A phenylalanine flanked by methionines and alanines sits in the middle of a largely hydrophobic, helical site on the target, a bacterial DUF2939 domain-containing protein.

Target sequence: MSTKAKLFSAIVFVAFSTWFYFTPHLAVSGMKSAAEEKDAAKLSDYVNFPALKESLKASFNAQLASEVAKEEGGNPFAALGAAMAAAFVNPMIDALVTPESLAMMMKGDKPQPAKKSEQTKPSDSDTDTSMSYESFDRFVVTVKKNGSTEEPLGLVFNRDGIFSWKLSALRLPM

The starting design is an 82-residue, four-helix minibinder: ESYLERIKKPKEAFVKIVEKNTKDPELVKFAKKLAKIIVKAAKKAGDDIIKAFELVITIAKIAIKKGGNPEKALKIVKKLVQ

The two are predicted to dock like this:
Amino acid sequence: MSTKAKLFSAIVFVAFSTWFYFTPHLAVSGMKSAAEEKDAAKLSDYVNFPALKESLKASFNAQLASEVAKEEGGNPFAALGAAMAAAFVNPMIDALVTPESLAMMMKGDKPQPAKKSEQTKPSDSDTDTSMSYESFDRFVVTVKKNGSTEEPLGLVFNRDGIFSWKLSALRLPM
Amino acid sequence: ESYLERIKKPKEAFVKIVEKNTKDPELVKFAKKLAKIIVKAAKKAGDDIIKAFELVITIAKIAIKKGGNPEKALKIVKKLVQ
């Protein structure tokens, strides 16, 4: 293999590796662009709706089951809370977690223009955003309102193909 | 379907489940009032999914913790949604 062929291969490998590392950042940017355009079809390319729905249902039901477990058994009104979760939350998640509903929900964020946040500037907007890998297959975007003591909102993206990422879970500030 | 119709089906389903699992008229009355408040909370949250889940979770926690005093629980959750 010639020296020029080795150099060319090294340049291609570095360029590909750099691009590959940034694929989740590109996915977040694409999702934000789709939300700003209010384009539900484009937004749906960045969201794993079945995974997102199941993650939300599991988190919500587990939280309510924990609350019921804290009450003494035999309280029928405590059991009513769990039945409410089954009756309302699961179908509500199914009805609200759609491309159209997510696009509409992104419209509601415009009065506080959540500009695409800069990773190195924590205080130039109403929100502070950070992005990082948690693993090869998991990339997390955290969003926090400036001056808030609440837990940040987490947007969990999972790898959905070698080069593609989809939103698959939310970490709610509770 | 409109957003309001999507909410009506869970409301009706919830009341139906409660009626199947108890004959206590005070529980059924509480369930119906709670279902109305949750629909109002969902309308208030609109397109803010985080707010919607926070409100529904908070209402559920109040109903669980204060279920021994249903009228007080309903009063608290009504204020939360206003």

That phenylalanine, target Phe88, meets binder helices 1 and 2, while helix 3 runs past target Phe60, Met92 and Glu67. All structures and outcomes here are computed predictions, and none comes from an assay. Mutations are always in the binder, and each variant is compared with the parent sequence, the best design up to that point.

## Variant 1

p.Glu54Met: a better predicted binder. In helix 3, glutamate only grazes target Pro173, whereas methionine lies against target Met174, a contact that binder Ile57 gives up. A flexible nonpolar side chain probably suits this hydrophobic end of the target better than a charge. The mutation is kept.

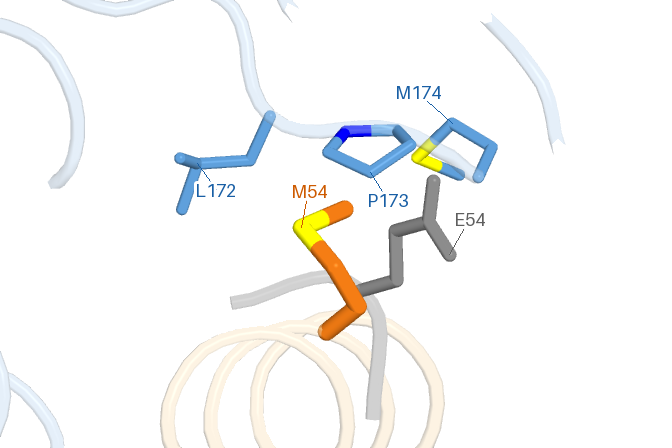
Binder mutation p.Glu54Met, with the old side chain in gray, the new in orange, and target Leu172, Pro173 and Met174 in blue. In every panel, a dashed line is a polar contact in that particular model; the text goes by what most predictions agree on, which may be fewer bonds.

## Variant 2

Calculations indicate that p.Phe30Tyr with p.Ala52Arg disfavors complex formation. In the parent sequence, Phe30 rests on target Phe77 and Ala52 skims target Met92. The variant cannot be placed reliably, so its contacts are unknown. Added polarity beside hydrophobic residues may be the cost, and both mutations are dropped.

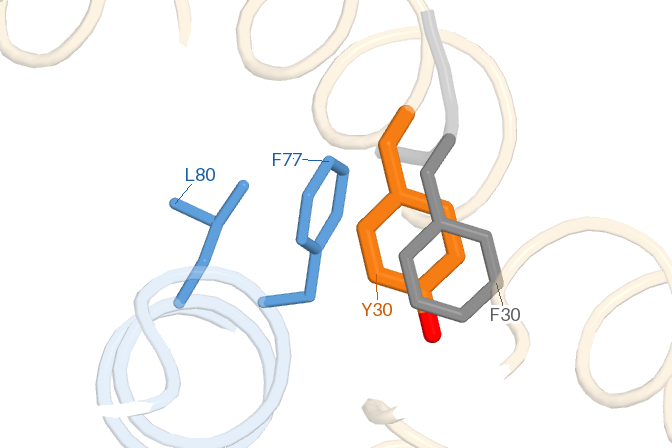
The p.Phe30Tyr site with target Phe77 and Leu80.

## Variant 3

On this prediction, p.Asp47Asn with p.Phe53Met would leave binding about the same. Binder loop position 47 stays peripheral. In helix 3, Met53 keeps phenylalanine's contacts with target Phe60, Met92 and Ile93, though not Val89, suggesting that an aromatic ring is dispensable here. Neither mutation is retained.

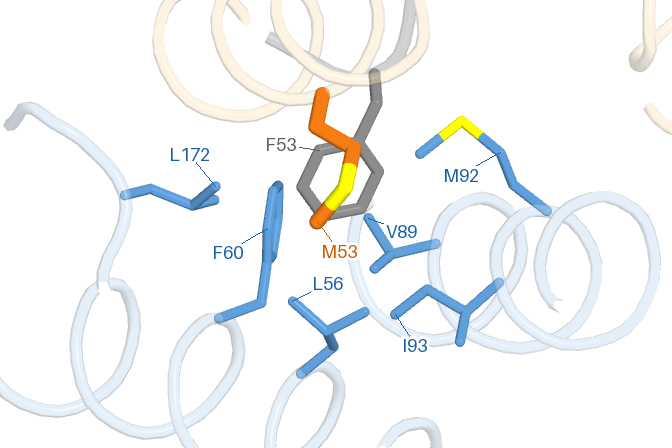
The p.Phe53Met site among target Phe60, Val89, Met92 and Ile93.

## Variant 4

In terms of predicted binding, p.Pro10Thr with p.Ile38Thr improves on the parent sequence. Both positions keep touching target Phe88; Thr10 in binder helix 1 adds target Ala87, and Thr38 in helix 2 adds target Met84. Binder Arg6 also gains a salt bridge to target Asp94. Removing proline may let helix 1 settle better, but the two effects cannot be separated. Both mutations carry forward.

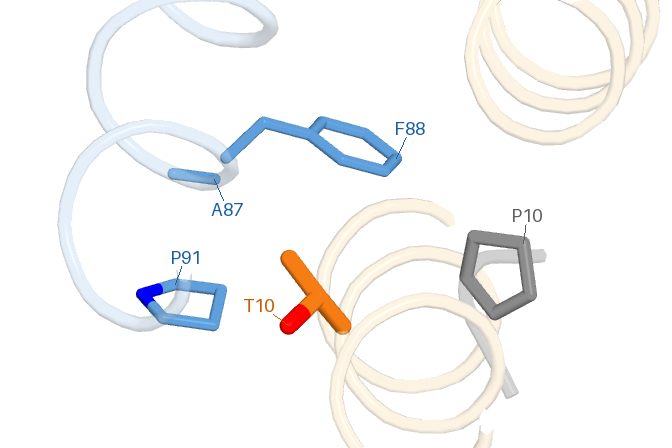
Mutation p.Pro10Thr beside target Ala87, Phe88 and Pro91, with the old binder laid onto the new pose.

## Variant 5

By the model's reckoning, the variant with p.Ile7Leu and p.Ile50Gln binds about as well as the parent sequence, which stays. Binder Leu7 meets target Phe88, Pro91 and Met92 just as isoleucine does. Binder Gln50 hydrogen-bonds to the backbone of target Pro173 but loses target Pro111 and Leu172, possibly an even trade.

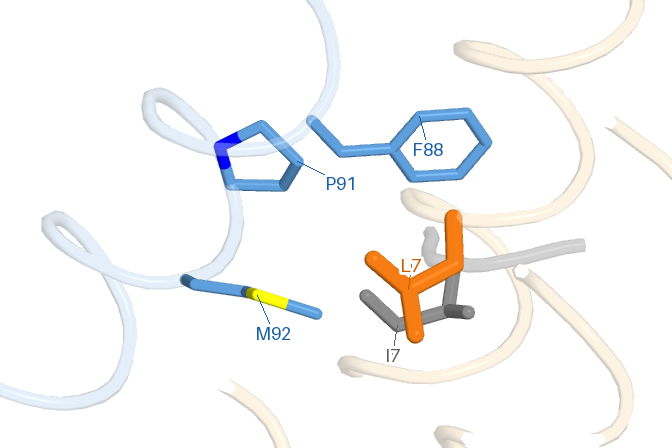
The p.Ile7Leu site with target Phe88, Pro91 and Met92.

## Variant 6

The computed annotation for p.Ser2Asn with p.Arg6Glu is affinity-neutral. Binder position 2 has little target contact either way. Binder Glu6 loses arginine's salt bridge to target Asp94 and only brushes target Pro91, so that bridge appears to contribute little. The parent sequence stands.

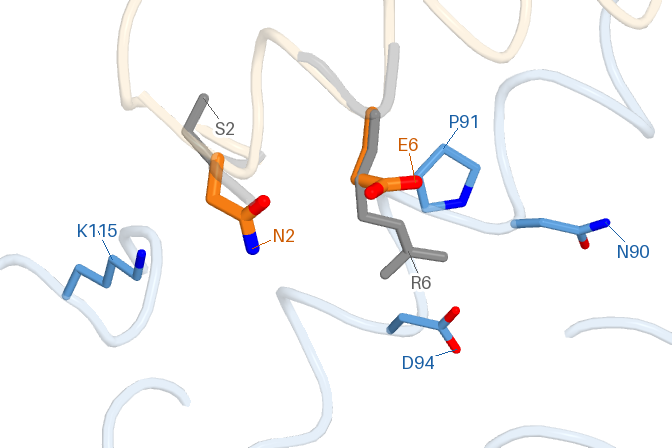
Mutations p.Arg6Glu and p.Ser2Asn with target Asn90, Pro91, Asp94 and Lys115.

## Variant 7

p.Ala60Gly: a better binder in the model. Alanine in helix 3 lightly touches target Leu64, Gly81, Met84 and Ala85, and glycine stays near all but Leu64. No new contact explains the gain, although losing the methyl group might ease the approach of the helices. Gly60 joins the parent sequence.

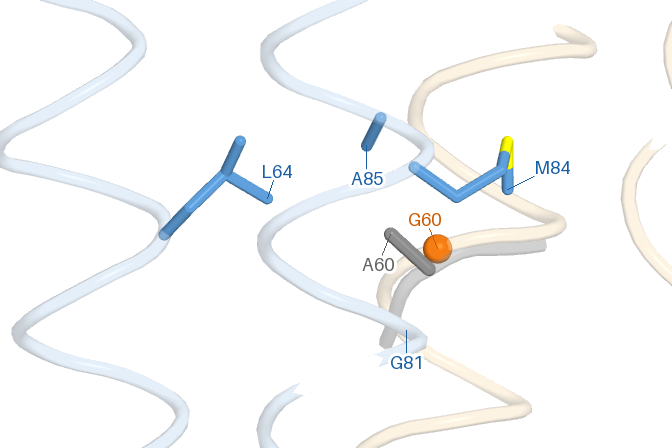
The p.Ala60Gly site with target Leu64, Gly81, Met84 and Ala85.

## Variant 8

Calculations find p.Leu27Phe neutral toward complex formation. In helix 2, the ring keeps target Pro76 and Phe77 but loses Leu80, which binder Phe14 and Ala31 pick up. Packing seems merely redistributed, and the mutation is not kept.

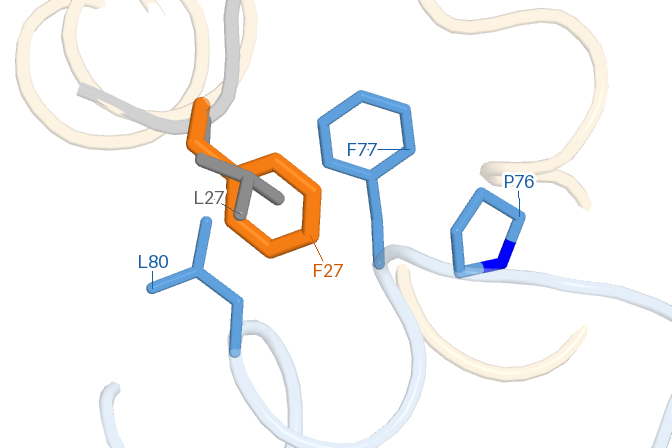
The p.Leu27Phe site with target Pro76, Phe77 and Leu80.

## Variant 9

As predicted here, p.Glu26Leu would make binding no different. Both side chains only skim target Phe77 from helix 2, so extra hydrophobicity apparently earns nothing without closer packing. Glutamate stays.

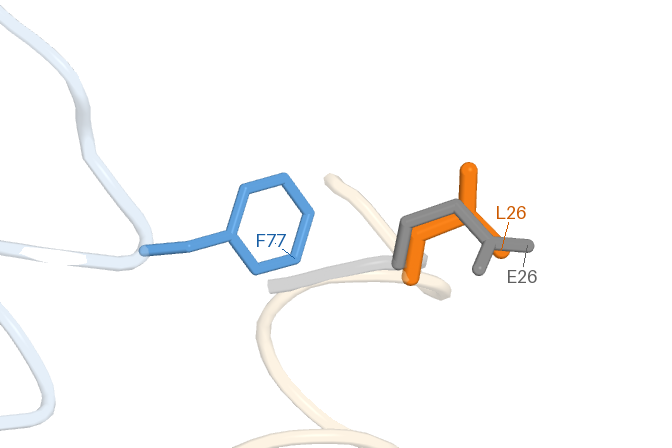
The p.Glu26Leu site beside target Phe77.

## Variant 10

For modelled binding, p.Phe53Thr with p.Lys61Asn is a large step backward. Binder Phe53 fits among target Phe60, Val89, Met92, Ile93 and Leu172, while threonine hardly reaches target Met92 and Leu96. Binder Asn61 swaps lysine's packing against target Gln63 and Glu67 for a hydrogen bond to Gln63. An underfilled hydrophobic pocket is a likely cause, though neither mutation is tested alone. Both are discarded.

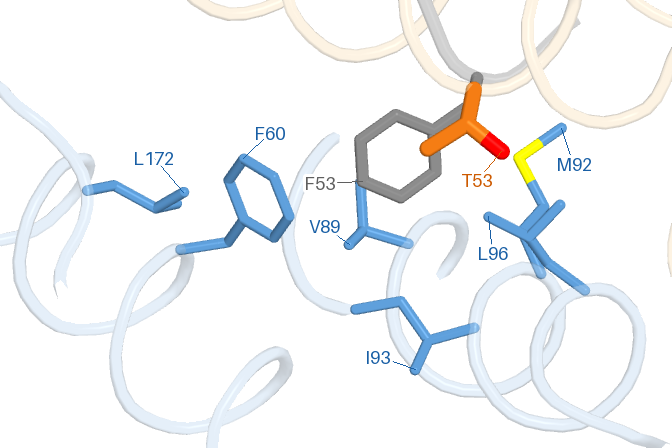
The p.Phe53Thr site among target Phe60, Val89, Met92, Ile93, Leu96 and Leu172.

## Variant 11

The model rates the variant with p.Tyr3Phe and p.Ile50Phe a weaker binder than the parent sequence. Without its hydroxyl, binder residue 3 keeps target Met92 and Ala95 but loses Pro113. Binder residue 50 shifts from target Pro111 and Pro173 to Leu96. Either loss could matter, and neither mutation is kept.

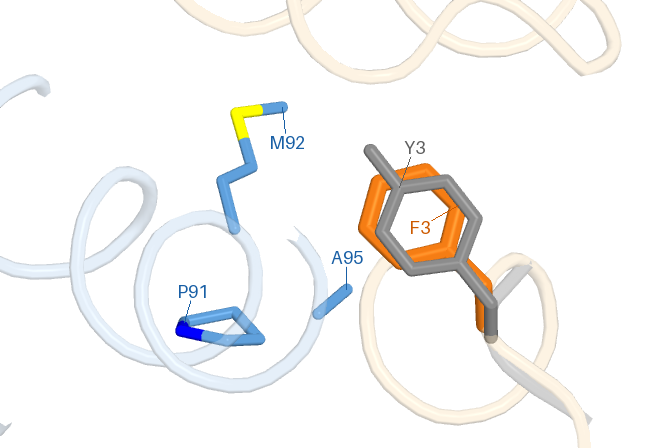
Mutation p.Tyr3Phe beside target Pro91, Met92 and Ala95, with the old binder laid onto the new pose.

## Variant 12

The prediction marks p.Thr10Pro with p.Pro70Phe as strongly affinity-reducing. Restoring binder Pro10 loses target Ala87, and binder Arg6 loses its salt bridge. In helix 4, Phe70 only grazes target Phe77, against which proline sits closely. This fits the idea that proline hinders helix 1, but position 70 may share the blame. Both mutations are dropped.

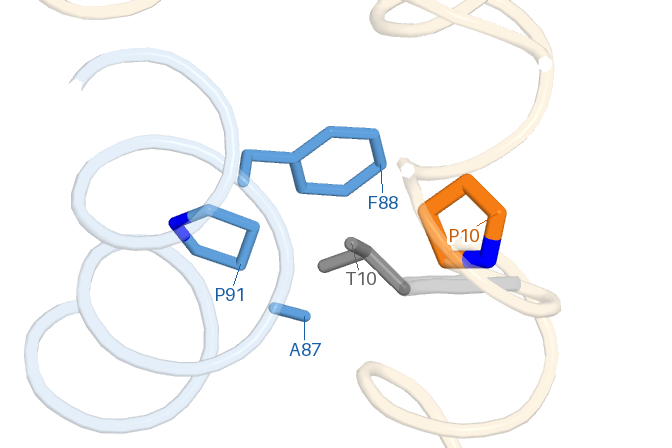
The p.Thr10Pro site with target Ala87, Phe88 and Pro91.

## Variant 13

p.Leu34Tyr: a far worse predicted binder. Both side chains contact target Met84 from helix 2, but neighboring binder Thr38 now loses that methionine. This hardly explains so large a drop; the bulky, polar-tipped ring may crowd a tight hydrophobic seam. Leucine stays.

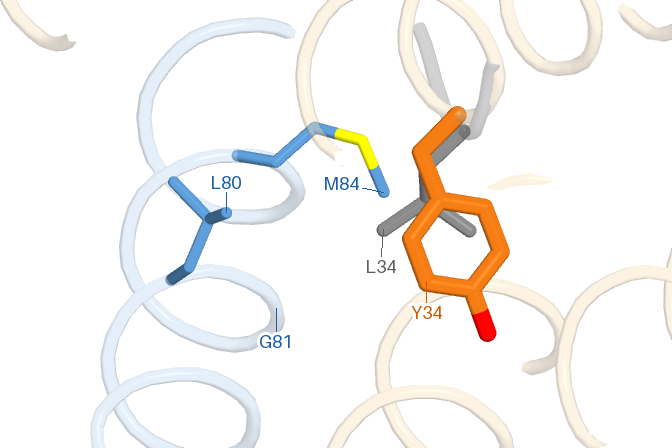
The p.Leu34Tyr site with target Leu80, Gly81 and Met84.

## Variant 14

Calculations indicate that p.Phe53Leu with p.Gly67Pro strongly disfavors complex formation. Binder Leu53 keeps target Ile93 but exchanges Phe60, Val89, Met92 and Leu172 for Leu56 and Leu96. Binder Pro67 loses glycine's light contacts with target Asn75 and Ala78. Altered pocket packing, a stiffened loop or both could be responsible. The parent sequence is unchanged.

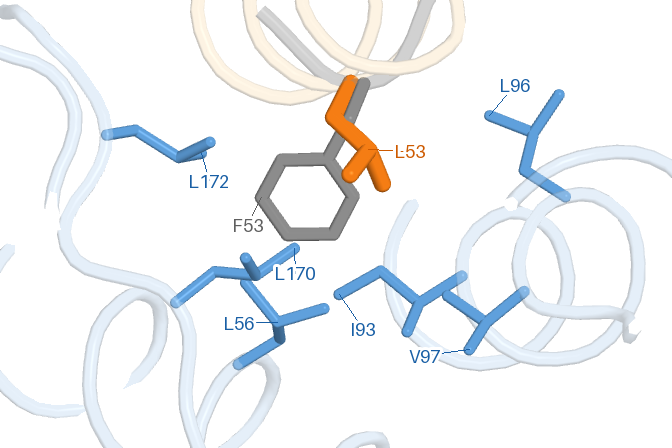
Mutation p.Phe53Leu among target Leu56, Ile93, Leu96 and Leu172, with the old binder laid onto the new pose.

## Variant 15

On this prediction, p.Val56Ile would make binding weaker. Valine in helix 3 meets target Ala85, Phe88 and Met92; isoleucine loses Ala85 despite being larger. Room for another carbon seems limited, and valine is retained.

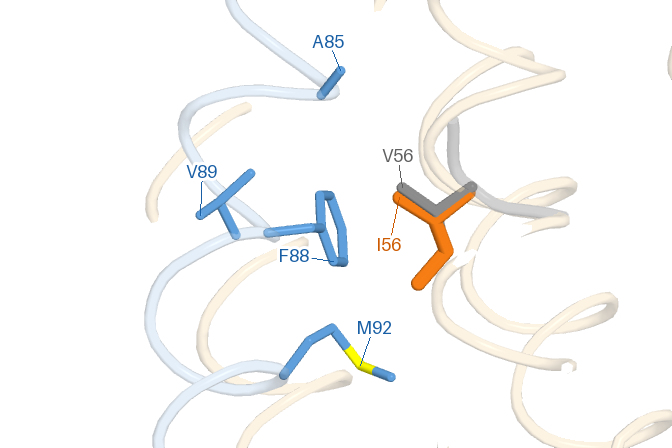
The p.Val56Ile site with target Ala85, Phe88, Val89 and Met92.

## Variant 16

In expected binding, p.Leu27Ala with p.Met54Val is neither a gain nor a loss. Binder Ala27 keeps only target Phe77, and binder Val54 trades packing against target Leu172 and Met174 for glancing contacts. New backbone hydrogen bonds from binder Ala63 and Ile64 to target Asn75 may compensate. The pair is not adopted.

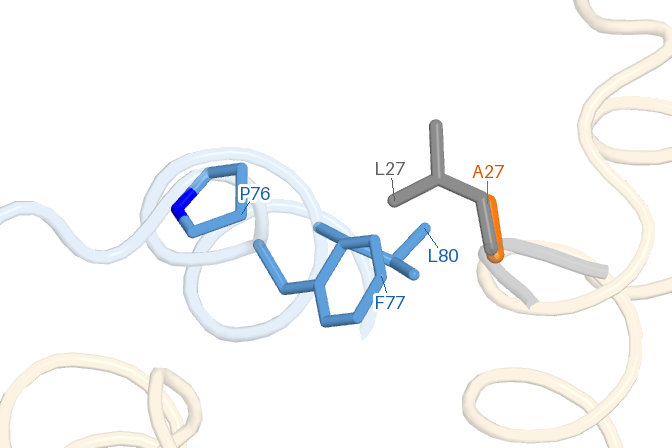
The p.Leu27Ala site with target Pro76, Phe77 and Leu80.

## Variant 17

By the model's reckoning, the variant with p.Phe53Ile and p.Ile57Leu is a stronger binder than the parent sequence. Binder Ile53 keeps target Met92, Ile93 and Leu172, releases Phe60 and Val89, and adds Leu56. One turn along, binder Leu57 still covers target Phe60 and exchanges Val89 for Gln63. The two may share the pocket more comfortably, though neither can be credited alone. Both carry forward.

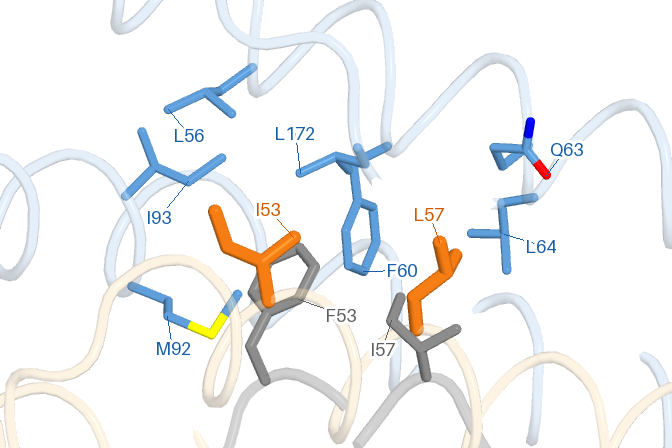
Mutations p.Phe53Ile and p.Ile57Leu among target Leu56, Phe60, Gln63, Met92, Ile93 and Leu172.

## Variant 18

The computed annotation for p.Ile64Val is affinity-reducing. Near the end of helix 3, valine keeps target Glu67, Val68 and Ala82 and adds Ala78, but loses target Leu64 and Glu71. Isoleucine's extra reach probably helps it span this patch, and it stays.

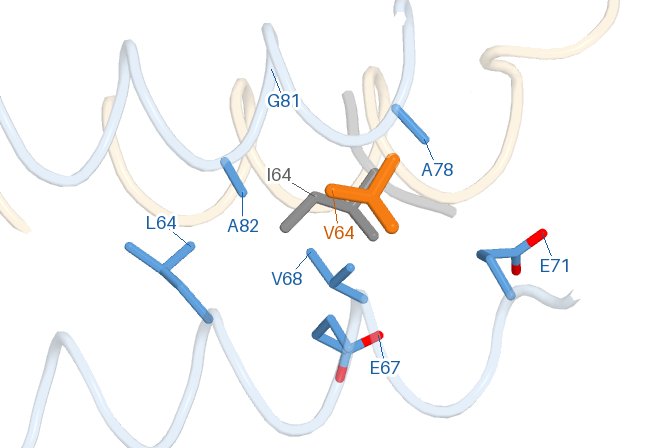
The p.Ile64Val site with target Leu64, Glu67, Val68, Glu71, Ala78 and Ala82.

## The resulting design

The best design is variant 17, which carries p.Pro10Thr, p.Ile38Thr, p.Phe53Ile, p.Glu54Met, p.Ile57Leu and p.Ala60Gly. It is predicted to bind far better than the starting design, with a confidently modelled interface.

Final sequence: ESYLERIKKTKEAFVKIVEKNTKDPELVKFAKKLAKITVKAAKKAGDDIIKAIMLVLTIGKIAIKKGGNPEKALKIVKKLVQ

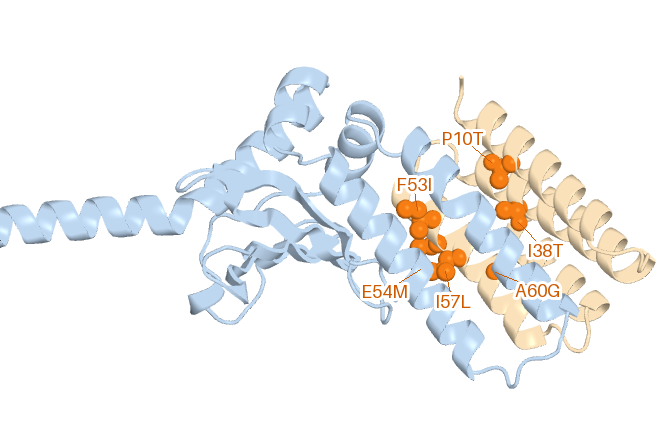
The whole final complex, with the target in pale blue, the binder in pale orange, and side chains that differ from the start as orange spheres.

The predictions favor a closely fitted hydrophobic face, centered on binder helix 3. Position 53 takes a substantial nonpolar side chain against target Leu56, Met92, Ile93 and Leu172, and isoleucine paired with binder Leu57 does best among the combinations tried. Methionine is preferred to glutamate at position 54. Size preferences are local: glycine over alanine at 60, valine over isoleucine at 56, and isoleucine over valine at 64.

On binder helices 1 and 2, the predictions favor the Thr10 and Thr38 pair around target Phe88, and leucine at 34 against target Met84. Binder positions 6, 7, 26 and 27 appear more tolerant. Binder Lys61 and Lys65 supply polar contacts to target Gln63 and Glu67, though their separate worth is untested.

The clearest thing to avoid is extra bulk at binder positions 34 and 56. On the less certain evidence of paired mutations, the predictions also discourage proline at 10 or 67, threonine or leucine at 53, phenylalanine at 50 or 70, and tyrosine at 30 combined with arginine at 52.